Antibody substitutions at an interface with ThiS

The target was the thiamine biosynthesis protein ThiS from Chloroflexota: MQIQVVLHAVLREKLPPQARGRAVLTLPEGAALRDVLAQLNLDRHVTCAVNGRVQRDLSTPLRDGDEVHCFRAAGGGCLSL

The starting antibody Fv, numbered sequentially along each chain, was: VH: QVQLQESGPGLVKPSETLSLTCTVSGFSASDASIHWVRQAPGKGLEWLGVISYGVPPEYNTPFTSRLTISVDTSKNQFSLKLSSVTAADTAVYYCAREVGMALDHWGQGTLVTVSS VL: EIVLTQSPDFQSVTPKEKVTITCRASQSVYRLLHWYQQKPDQSPKLLIKHANQLESGIPSRFSGSGSGTDFTLTINSLEAEDAATYYCQQSDRDELTFGQGTKLEIK

Predicted starting complex, target first:
């Protein structure tokens, strides 16, 4: 399945500059949010939203065509999309 | 160059609190997830917990009542406190950095002996 | 809790042989299974992440395979310096677990 990923702020450094923080990942069926973080060498300190909803559970299953946005929590831990 | 170094007392008396520090360099504590892992002499690896700056720590279930993990980003330091220790807590204690859900760099480890 | 069971617990091996170590998970961990080498009196060293991705600086004689519950670490043409204890570790759950370890010794 193919997953659309958007990395925000300093996380964009995990991709080549010409990607401008965007990538398409090919993941096996049954993959979860944790697999996106692993493939991009991101840590659990990264916060993700799947299709516009923040998902704290890294075992959240993904579907073909899902869009995942990854960002770091602001100091103090409060997040908004 | 990424480095992690554990430090603390080598000997702790039963019922007291074990207190360790992990000092990191080559990366910022504010950008990292640090795990604590221990190994009793001649035994396997036992995961204790993880902390990321700005996120509550996660602990291995048997340790939830005795274990506290913290971070001080201004000192680039992580800390571990384990209360009410017994001889079963004698081990080498490691801190390790997470990258991509794996532990890519480990400290040298520090032996803590619990003995009367 | 995910239990990781390694096999064998111990193996005495001859240099140049192919060595296979297995790790079985009690539940699927997909690809989030990693392999570490620990030599006597040393810290563990990451060899392979995500089942089959060789870490930078690790010799190409090491390889990993598998997904789900059954994983294999292979050493093609063992070297004397490969005498160590090997651990698998899963990160597919919030609580990380390690296998019990496999000790390799040189005959």
């Amino acid at each position: 399945m193919q997953i659309q990923v958007v990395l925000h702020a300093v996380l964009r450094e995990k991709l080549p500059p010409q990607a401008r923080g965007r990538a398409v990942l090919t993941l096996p069926e049954g993959a979860a949010l944790r697999d996106v973080l692993a493939q991009l060498n991101l840590d659990r300190h990264v916060t993700c939203a799947v299709n516009g909803r923040v998902q704290r559970d890294l075992s959240t299953p993904l579907r073909d065509g899902d869009e995942v946005h990854c960002f770091r929590a602001a100091g103090g831990g409060c997040l908004s999309l | 160059q990424v480095q992690l170094q554990e430090s603390g007392p080598g000997l702790v008396k039963p019922s007291e609190t074990l207190s360790l520090t992990c000092t990191v360099s080559g990366f910022s504590a504010s950008d990292a997830s640090i795990h604590w892992v221990r190994q009793a002499p001649g035994k396997g690896l036992e995961w204790l917990g993880v902390i990321s700056y700005g996120v509550p720590p996660e602990y291995n279930t048997p340790f939830t009542s005795r274990l506290t993990i913290s971070v001080d980003t201004s000192k680039n330091q992580f800390s571990l406190k384990l209360s009410s220790v017994t001889a079963a807590d004698t081990a080498v204690y490691y801190c390790a950095r997470e990258v991509g859900m794996a532990l890519d760099h480990w400290g040298q480890g520090t032996l803590v002996t619990v003995s009367s | 809790e995910i239990v990781l069971t390694q096999s064998p617990d111990f193996q005495s091996v001859t240099p140049k042989e192919k060595v296979t170590i297995t790790c079985r998970a009690s539940q699927s961990v997909y690809r989030l299974l990693h392999w570490y080498q620990q030599k006597p009196d040393q810290s563990p060293k990451l060899l392979i992440k995500h089942a089959n991705q060789l870490e930078s600086g690790i010799p190409s004689r090491f390889s990993g395979s598998g997904s789900g519950t059954d994983f294999t670490l292979t050493i093609n043409s063992l070297e004397a310096e490969d005498a160590a204890t090997y651990y698998c570790q899963q990160s597919d759950r919030d609580e990380l677990t390690f296998g019990q370890g496999t000790k390799l010794e040189i005959k």

All structures and effects described here came from calculation, not from laboratory measurement.

The first design combined heavy-chain S52N + light-chain L32F. Ser52 had rested against target His45, and Leu32 against target Arg34. The pair came out behind the start in the prediction and was dropped. No reliable model of the complex emerged, so contacts could not explain the loss.

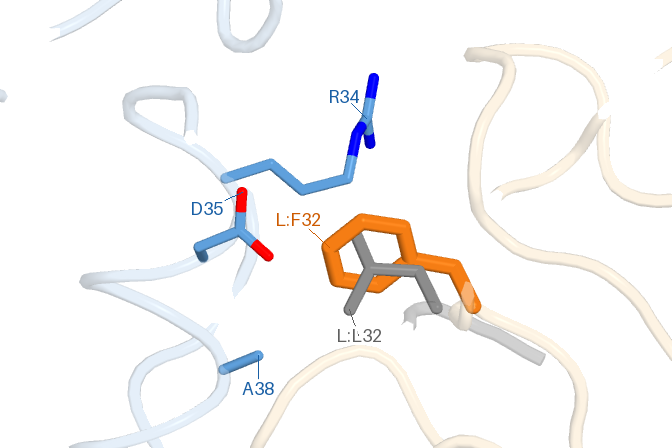
Light-chain L32F, with the old side chain in gray, the new one in orange, and target Arg34, Asp35 and Ala38 in blue. Dashes in these pictures mark polar contacts in a single prediction; the text counts only contacts that most of the models share.

The next design carried heavy-chain M101L + light-chain R93K. Met101, in CDR-H3, had lain against target Arg34, Leu37, Ala38 and Asp43, while Arg93 only grazed Arg34. Computed binding was essentially unchanged, and the start remained the best design so far. Leu101 packed against Arg34 alone, Lys93 brushed target Ser59, and light-chain Asp92 gained a salt bridge to Arg34, which may have offset the reduced packing.

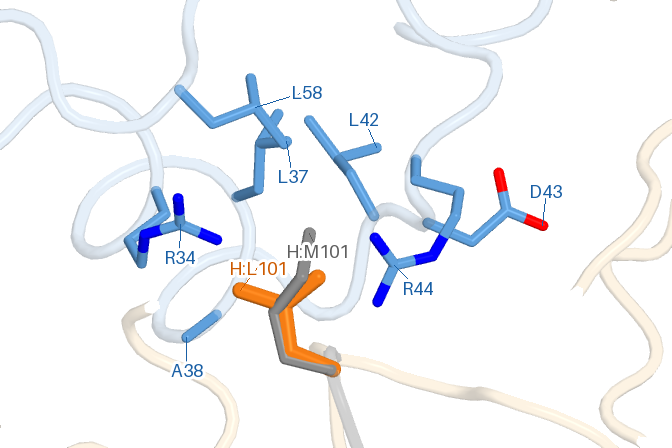
Heavy-chain M101L among target Arg34, Leu37, Ala38 and Asp43.

Heavy-chain V99I + light-chain R93H changed a valine lying against target Asn41 and the arginine at the edge of target Arg34. The calculation disfavored this design, and it was set aside. Its placement on the target was uncertain, leaving the cause unresolved.

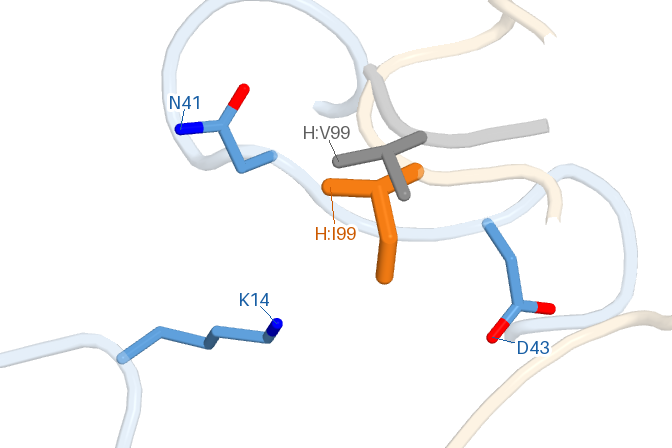
Heavy-chain V99I near target Lys14, Asn41 and Asp43.

Light-chain D94T replaced a CDR-L3 aspartate that formed a salt bridge with target Arg34. Computed binding went up, making this the best design so far. Thr94 only skimmed target Arg44, but the antibody shifted on the target. In the light chain, Asp92 now made a salt bridge with Arg34, Tyr30 packed against that arginine, and the Ser91 backbone hydrogen-bonded to Arg44. In the heavy chain, Val50 lost its packing against Arg44, Glu98 its salt bridge to Arg44, and Met101 its packing against Arg34. The benefit probably came from this rearrangement more than from the threonine's own contact.

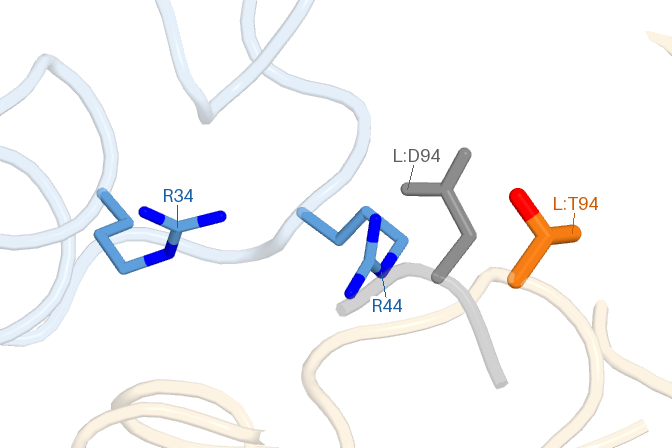
Light-chain D94T with target Arg34 and Arg44.

With Thr94 in place, heavy-chain M101V + light-chain Y30W was tried. Met101 had been touching target Leu37, Ala38 and Arg44, and Tyr30 target Arg34. The design fell far behind in the prediction and was discarded. No dependable pose was found. A short, branched valine may not have reached the target, or the tryptophan may have been too bulky.

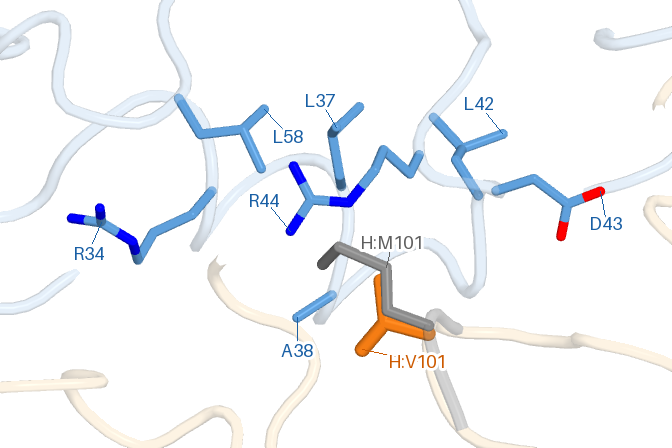
Heavy-chain M101V laid onto the earlier design's pose, with target Leu37, Ala38 and Arg44.

Heavy-chain E98D+M101L altered two CDR-H3 residues. Glu98 had hydrogen-bonded to the backbone of target Arg44 while pressing against the like-charged target Asp43, and Met101 had contacted target Leu37, Ala38 and Arg44. The calculation favored the pair, which became the best design so far. Asp98 still touched Asp43 but formed a salt bridge with Arg44, and Leu101 packed against Leu37 and Arg44. Heavy-chain Ser52 gained a hydrogen bond to target His45, and heavy-chain Gly100 a backbone-to-backbone one with target Leu42. The shorter acid may have placed its charge better, although neither substitution was tested alone.

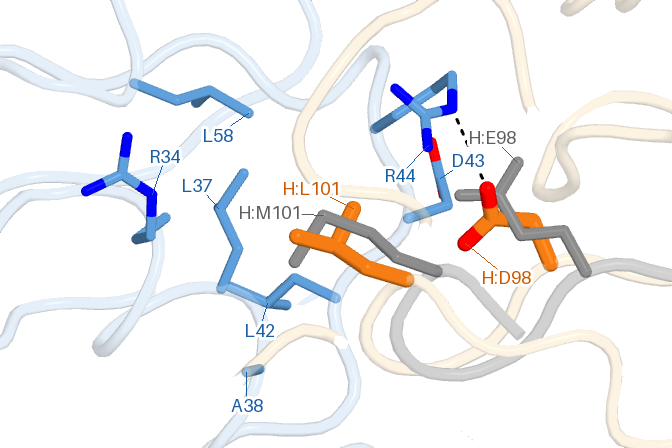
Heavy-chain E98D+M101L with target Leu37, Leu42, Asp43 and Arg44.

Heavy-chain I51R + light-chain S91R introduced two arginines. Ile51 had scarcely reached target His45, and Ser91 had bonded through its backbone to target Arg44. Computed binding dropped sharply, and neither substitution was kept. The complex could not be modelled with confidence, but large positive side chains plausibly suited this arginine-bearing surface poorly.

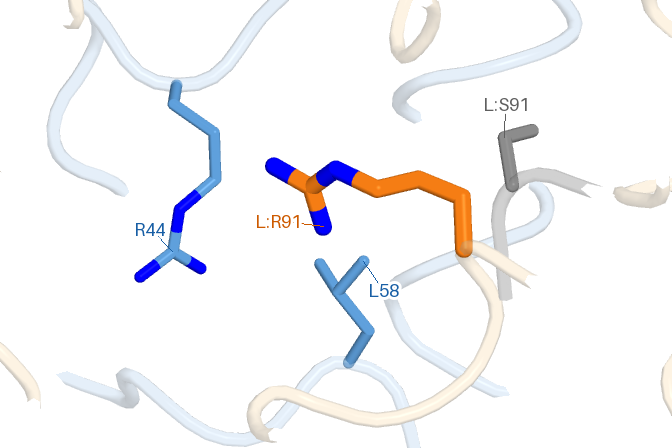
Light-chain S91R beside target Arg44 and Leu58.

In heavy-chain H35Q + light-chain Y30Q, glutamines replaced a histidine in marginal contact with target Arg44 and the tyrosine lying against target Arg34. This design was strongly disfavored by the calculation and went no further. It gave no trustworthy pose. Losing an aromatic surface against Arg34 was one possible cause, though the histidine could also have mattered.

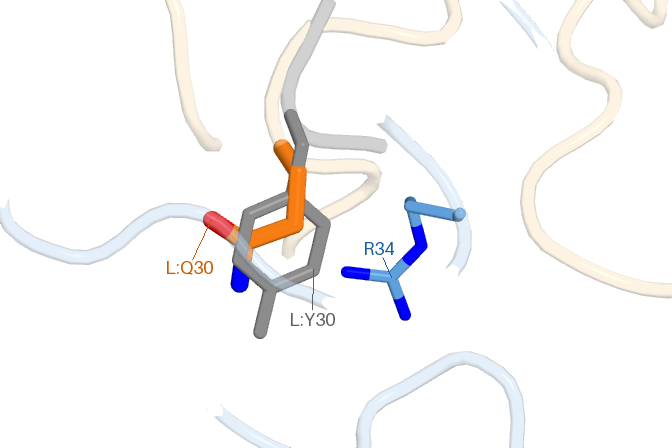
Light-chain Y30Q next to target Arg34.

Heavy-chain Y53A + light-chain L32M came next. Tyr53 had only brushed target Ala74, while Leu32 had packed against target Arg34. The design came out ahead in the prediction, and both substitutions were carried forward. Ala53 made no consistent target contact, whereas Met32 reached both Arg34 and target Ala38. The longer, flexible methionine may have fitted this helical surface better, but removing the tyrosine could also have contributed.

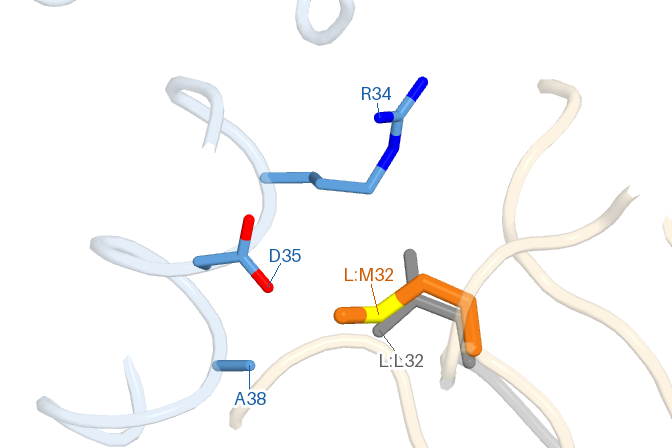
Light-chain L32M against target Arg34, Asp35 and Ala38.

Heavy-chain V55N put a polar amide in place of a CDR-H2 valine that touched target His45. Computed binding stayed about level, so the valine was retained. Asn55 still packed against His45. Heavy-chain Ser33 gained a hydrogen bond to His45 and heavy-chain His35 packed against target Arg44, while light-chain Ser91 lost its bond to Arg44. These changes apparently balanced out.

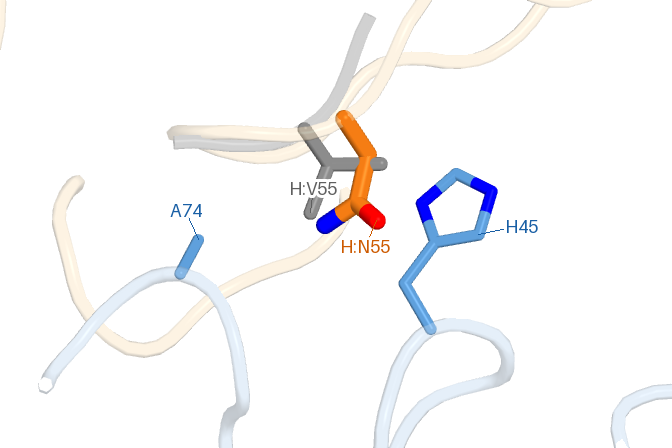
Heavy-chain V55N with target His45 and Ala74.

Heavy-chain L101V + light-chain L96V shortened two leucines. Leu101 had sat against target Arg34, Leu37 and Arg44, and Leu96 had just grazed Arg44. The prediction put the pair far behind the best design so far, and both leucines stayed. No reliable pose emerged. Both designs containing Val101 had now fared badly, suggesting that valine fitted poorly there, although each carried a second substitution.

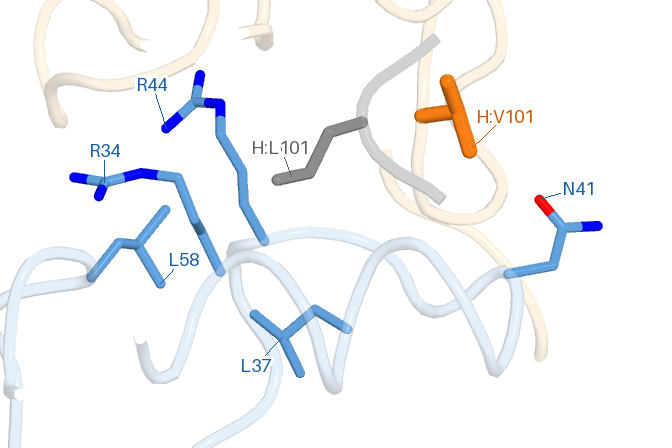
Heavy-chain L101V among target Arg34, Leu37 and Arg44.

Heavy-chain L101K changed only the leucine nestled against target Arg34, Leu37 and Arg44. Computed binding went down steeply, and the lysine was rejected. Although its contacts could not be established, a positive charge between two arginines and beside a hydrophobic leucine was a likely penalty.

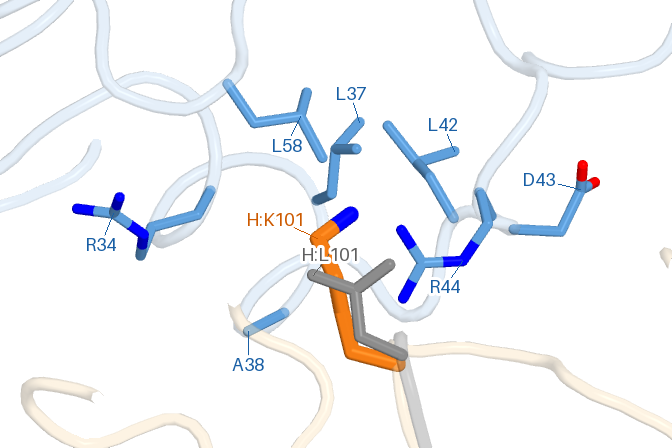
Heavy-chain L101K laid onto the earlier design's pose, with target Arg34, Leu37 and Arg44.

Heavy-chain D98E + light-chain M32H replaced the aspartate that touched target Asp43 and paired with target Arg44, along with the methionine spanning target Arg34 and Ala38. The calculation heavily disfavored the combination, which was dropped. No convincing complex was obtained. Earlier designs had held a pose with Glu98, so the more polar, rigid histidine may have shared responsibility.

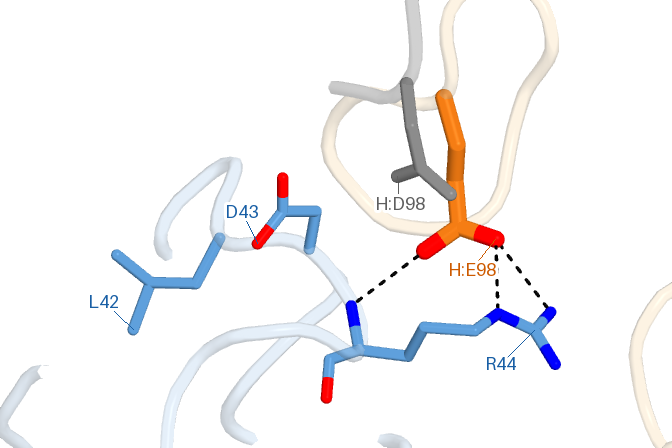
Heavy-chain D98E near target Leu42, Asp43 and Arg44.

Another design paired heavy-chain D31S + light-chain M32F. Asp31 had touched target Val10 and bonded through its backbone to target Arg72, and Met32 had covered target Arg34 and Ala38. Computed binding went down, and the pair was not adopted. Ser31 kept the bond and packed against Arg72 instead of Val10, while Phe32 met Arg34 and target Asp35 but not Ala38. In the heavy chain, His35 gained packing against target Arg44, but Asp98 lost it against target Asp43 and Leu101 against target Leu37. Light-chain Ser91 also lost its bond to Arg44. The stiff ring may have displaced its neighbors, though both unfavorable Phe32 designs included another substitution.

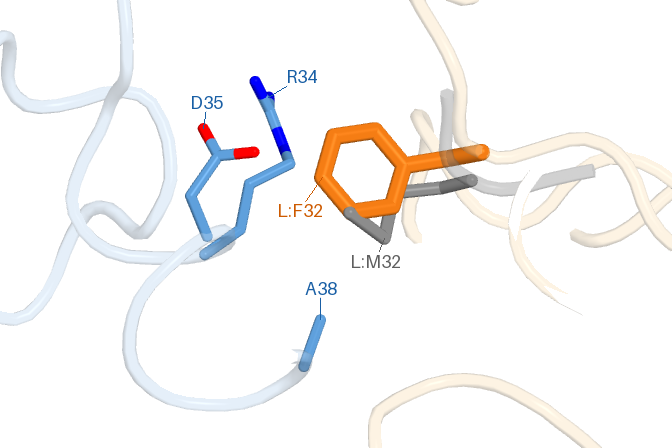
Light-chain M32F against target Arg34, Asp35 and Ala38.

Heavy-chain G100D added an acidic side chain to the glycine whose backbone hydrogen-bonded to that of target Leu42. The design came out far behind in the prediction, so glycine remained. It had no dependable pose, perhaps because such a close backbone approach left no room for a side chain, especially a charged one.

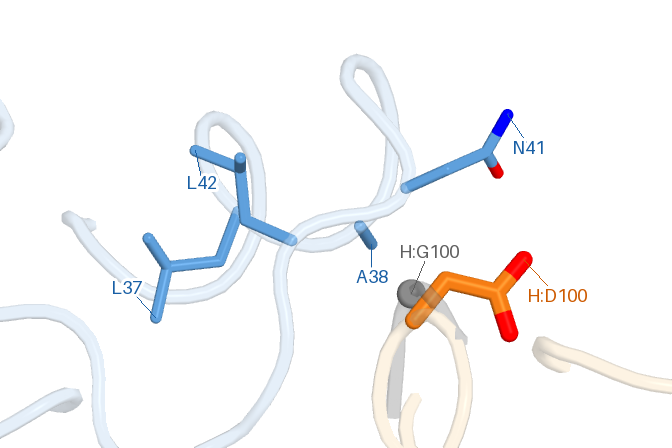
Heavy-chain G100D with target Leu37, Ala38, Asn41 and Leu42.

Heavy-chain G100W + light-chain S91Y placed aromatic rings at two small residues whose backbones had bonded to target Leu42 and Arg44, respectively. Computed binding fell greatly, and neither substitution was kept. The model of the complex was unreliable, but crowding was a reasonable inference, since every design that enlarged either position had done poorly.

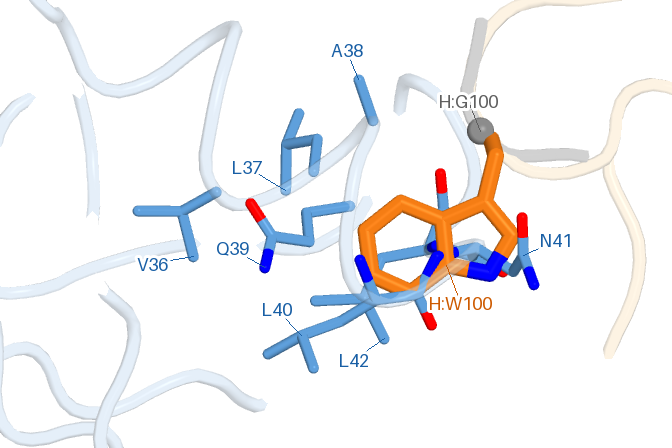
Heavy-chain G100W laid onto the earlier design's pose, with target Leu37, Ala38, Asn41 and Leu42.

The best design overall carried heavy-chain Y53A+E98D+M101L and light-chain L32M+D94T. It came out far ahead of the start in the prediction, with an interface modelled at moderate confidence. Its sequence was: VH: QVQLQESGPGLVKPSETLSLTCTVSGFSASDASIHWVRQAPGKGLEWLGVISAGVPPEYNTPFTSRLTISVDTSKNQFSLKLSSVTAADTAVYYCARDVGLALDHWGQGTLVTVSS VL: EIVLTQSPDFQSVTPKEKVTITCRASQSVYRMLHWYQQKPDQSPKLLIKHANQLESGIPSRFSGSGSGTDFTLTINSLEAEDAATYYCQQSDRTELTFGQGTKLEIK

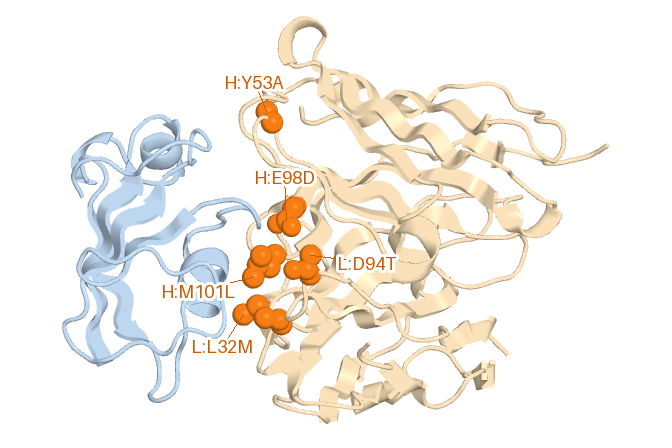
The whole final complex, with the target in pale blue, the antibody in pale orange and the side chains that differ from the start as orange spheres.

Overall, the predictions favored a binder that covered the target helix at Arg34, Leu37 and Ala38 and the loop from Asn41 to His45. Each of the two target arginines there had an acidic partner, light-chain Asp92 for Arg34 and heavy-chain Asp98 for Arg44, while threonine was preferred to another acid at light-chain position 94. Uncharged side chains packed against the helix: leucine at heavy-chain 101, methionine at light-chain 32 and tyrosine at light-chain 30. Small residues, heavy-chain Gly100 and light-chain Ser91, made backbone hydrogen bonds to the loop. Heavy-chain Ser52 bonded to target His45, beside which heavy-chain position 55 accepted valine or asparagine.

The clearest things to avoid, according to the predictions, were lysine at heavy-chain 101 and aspartate at heavy-chain 100. Paired substitutions also argued, less directly, against valine at heavy-chain 101, bulk at heavy-chain 100 or light-chain 91, rings at light-chain 32, and replacing light-chain Tyr30.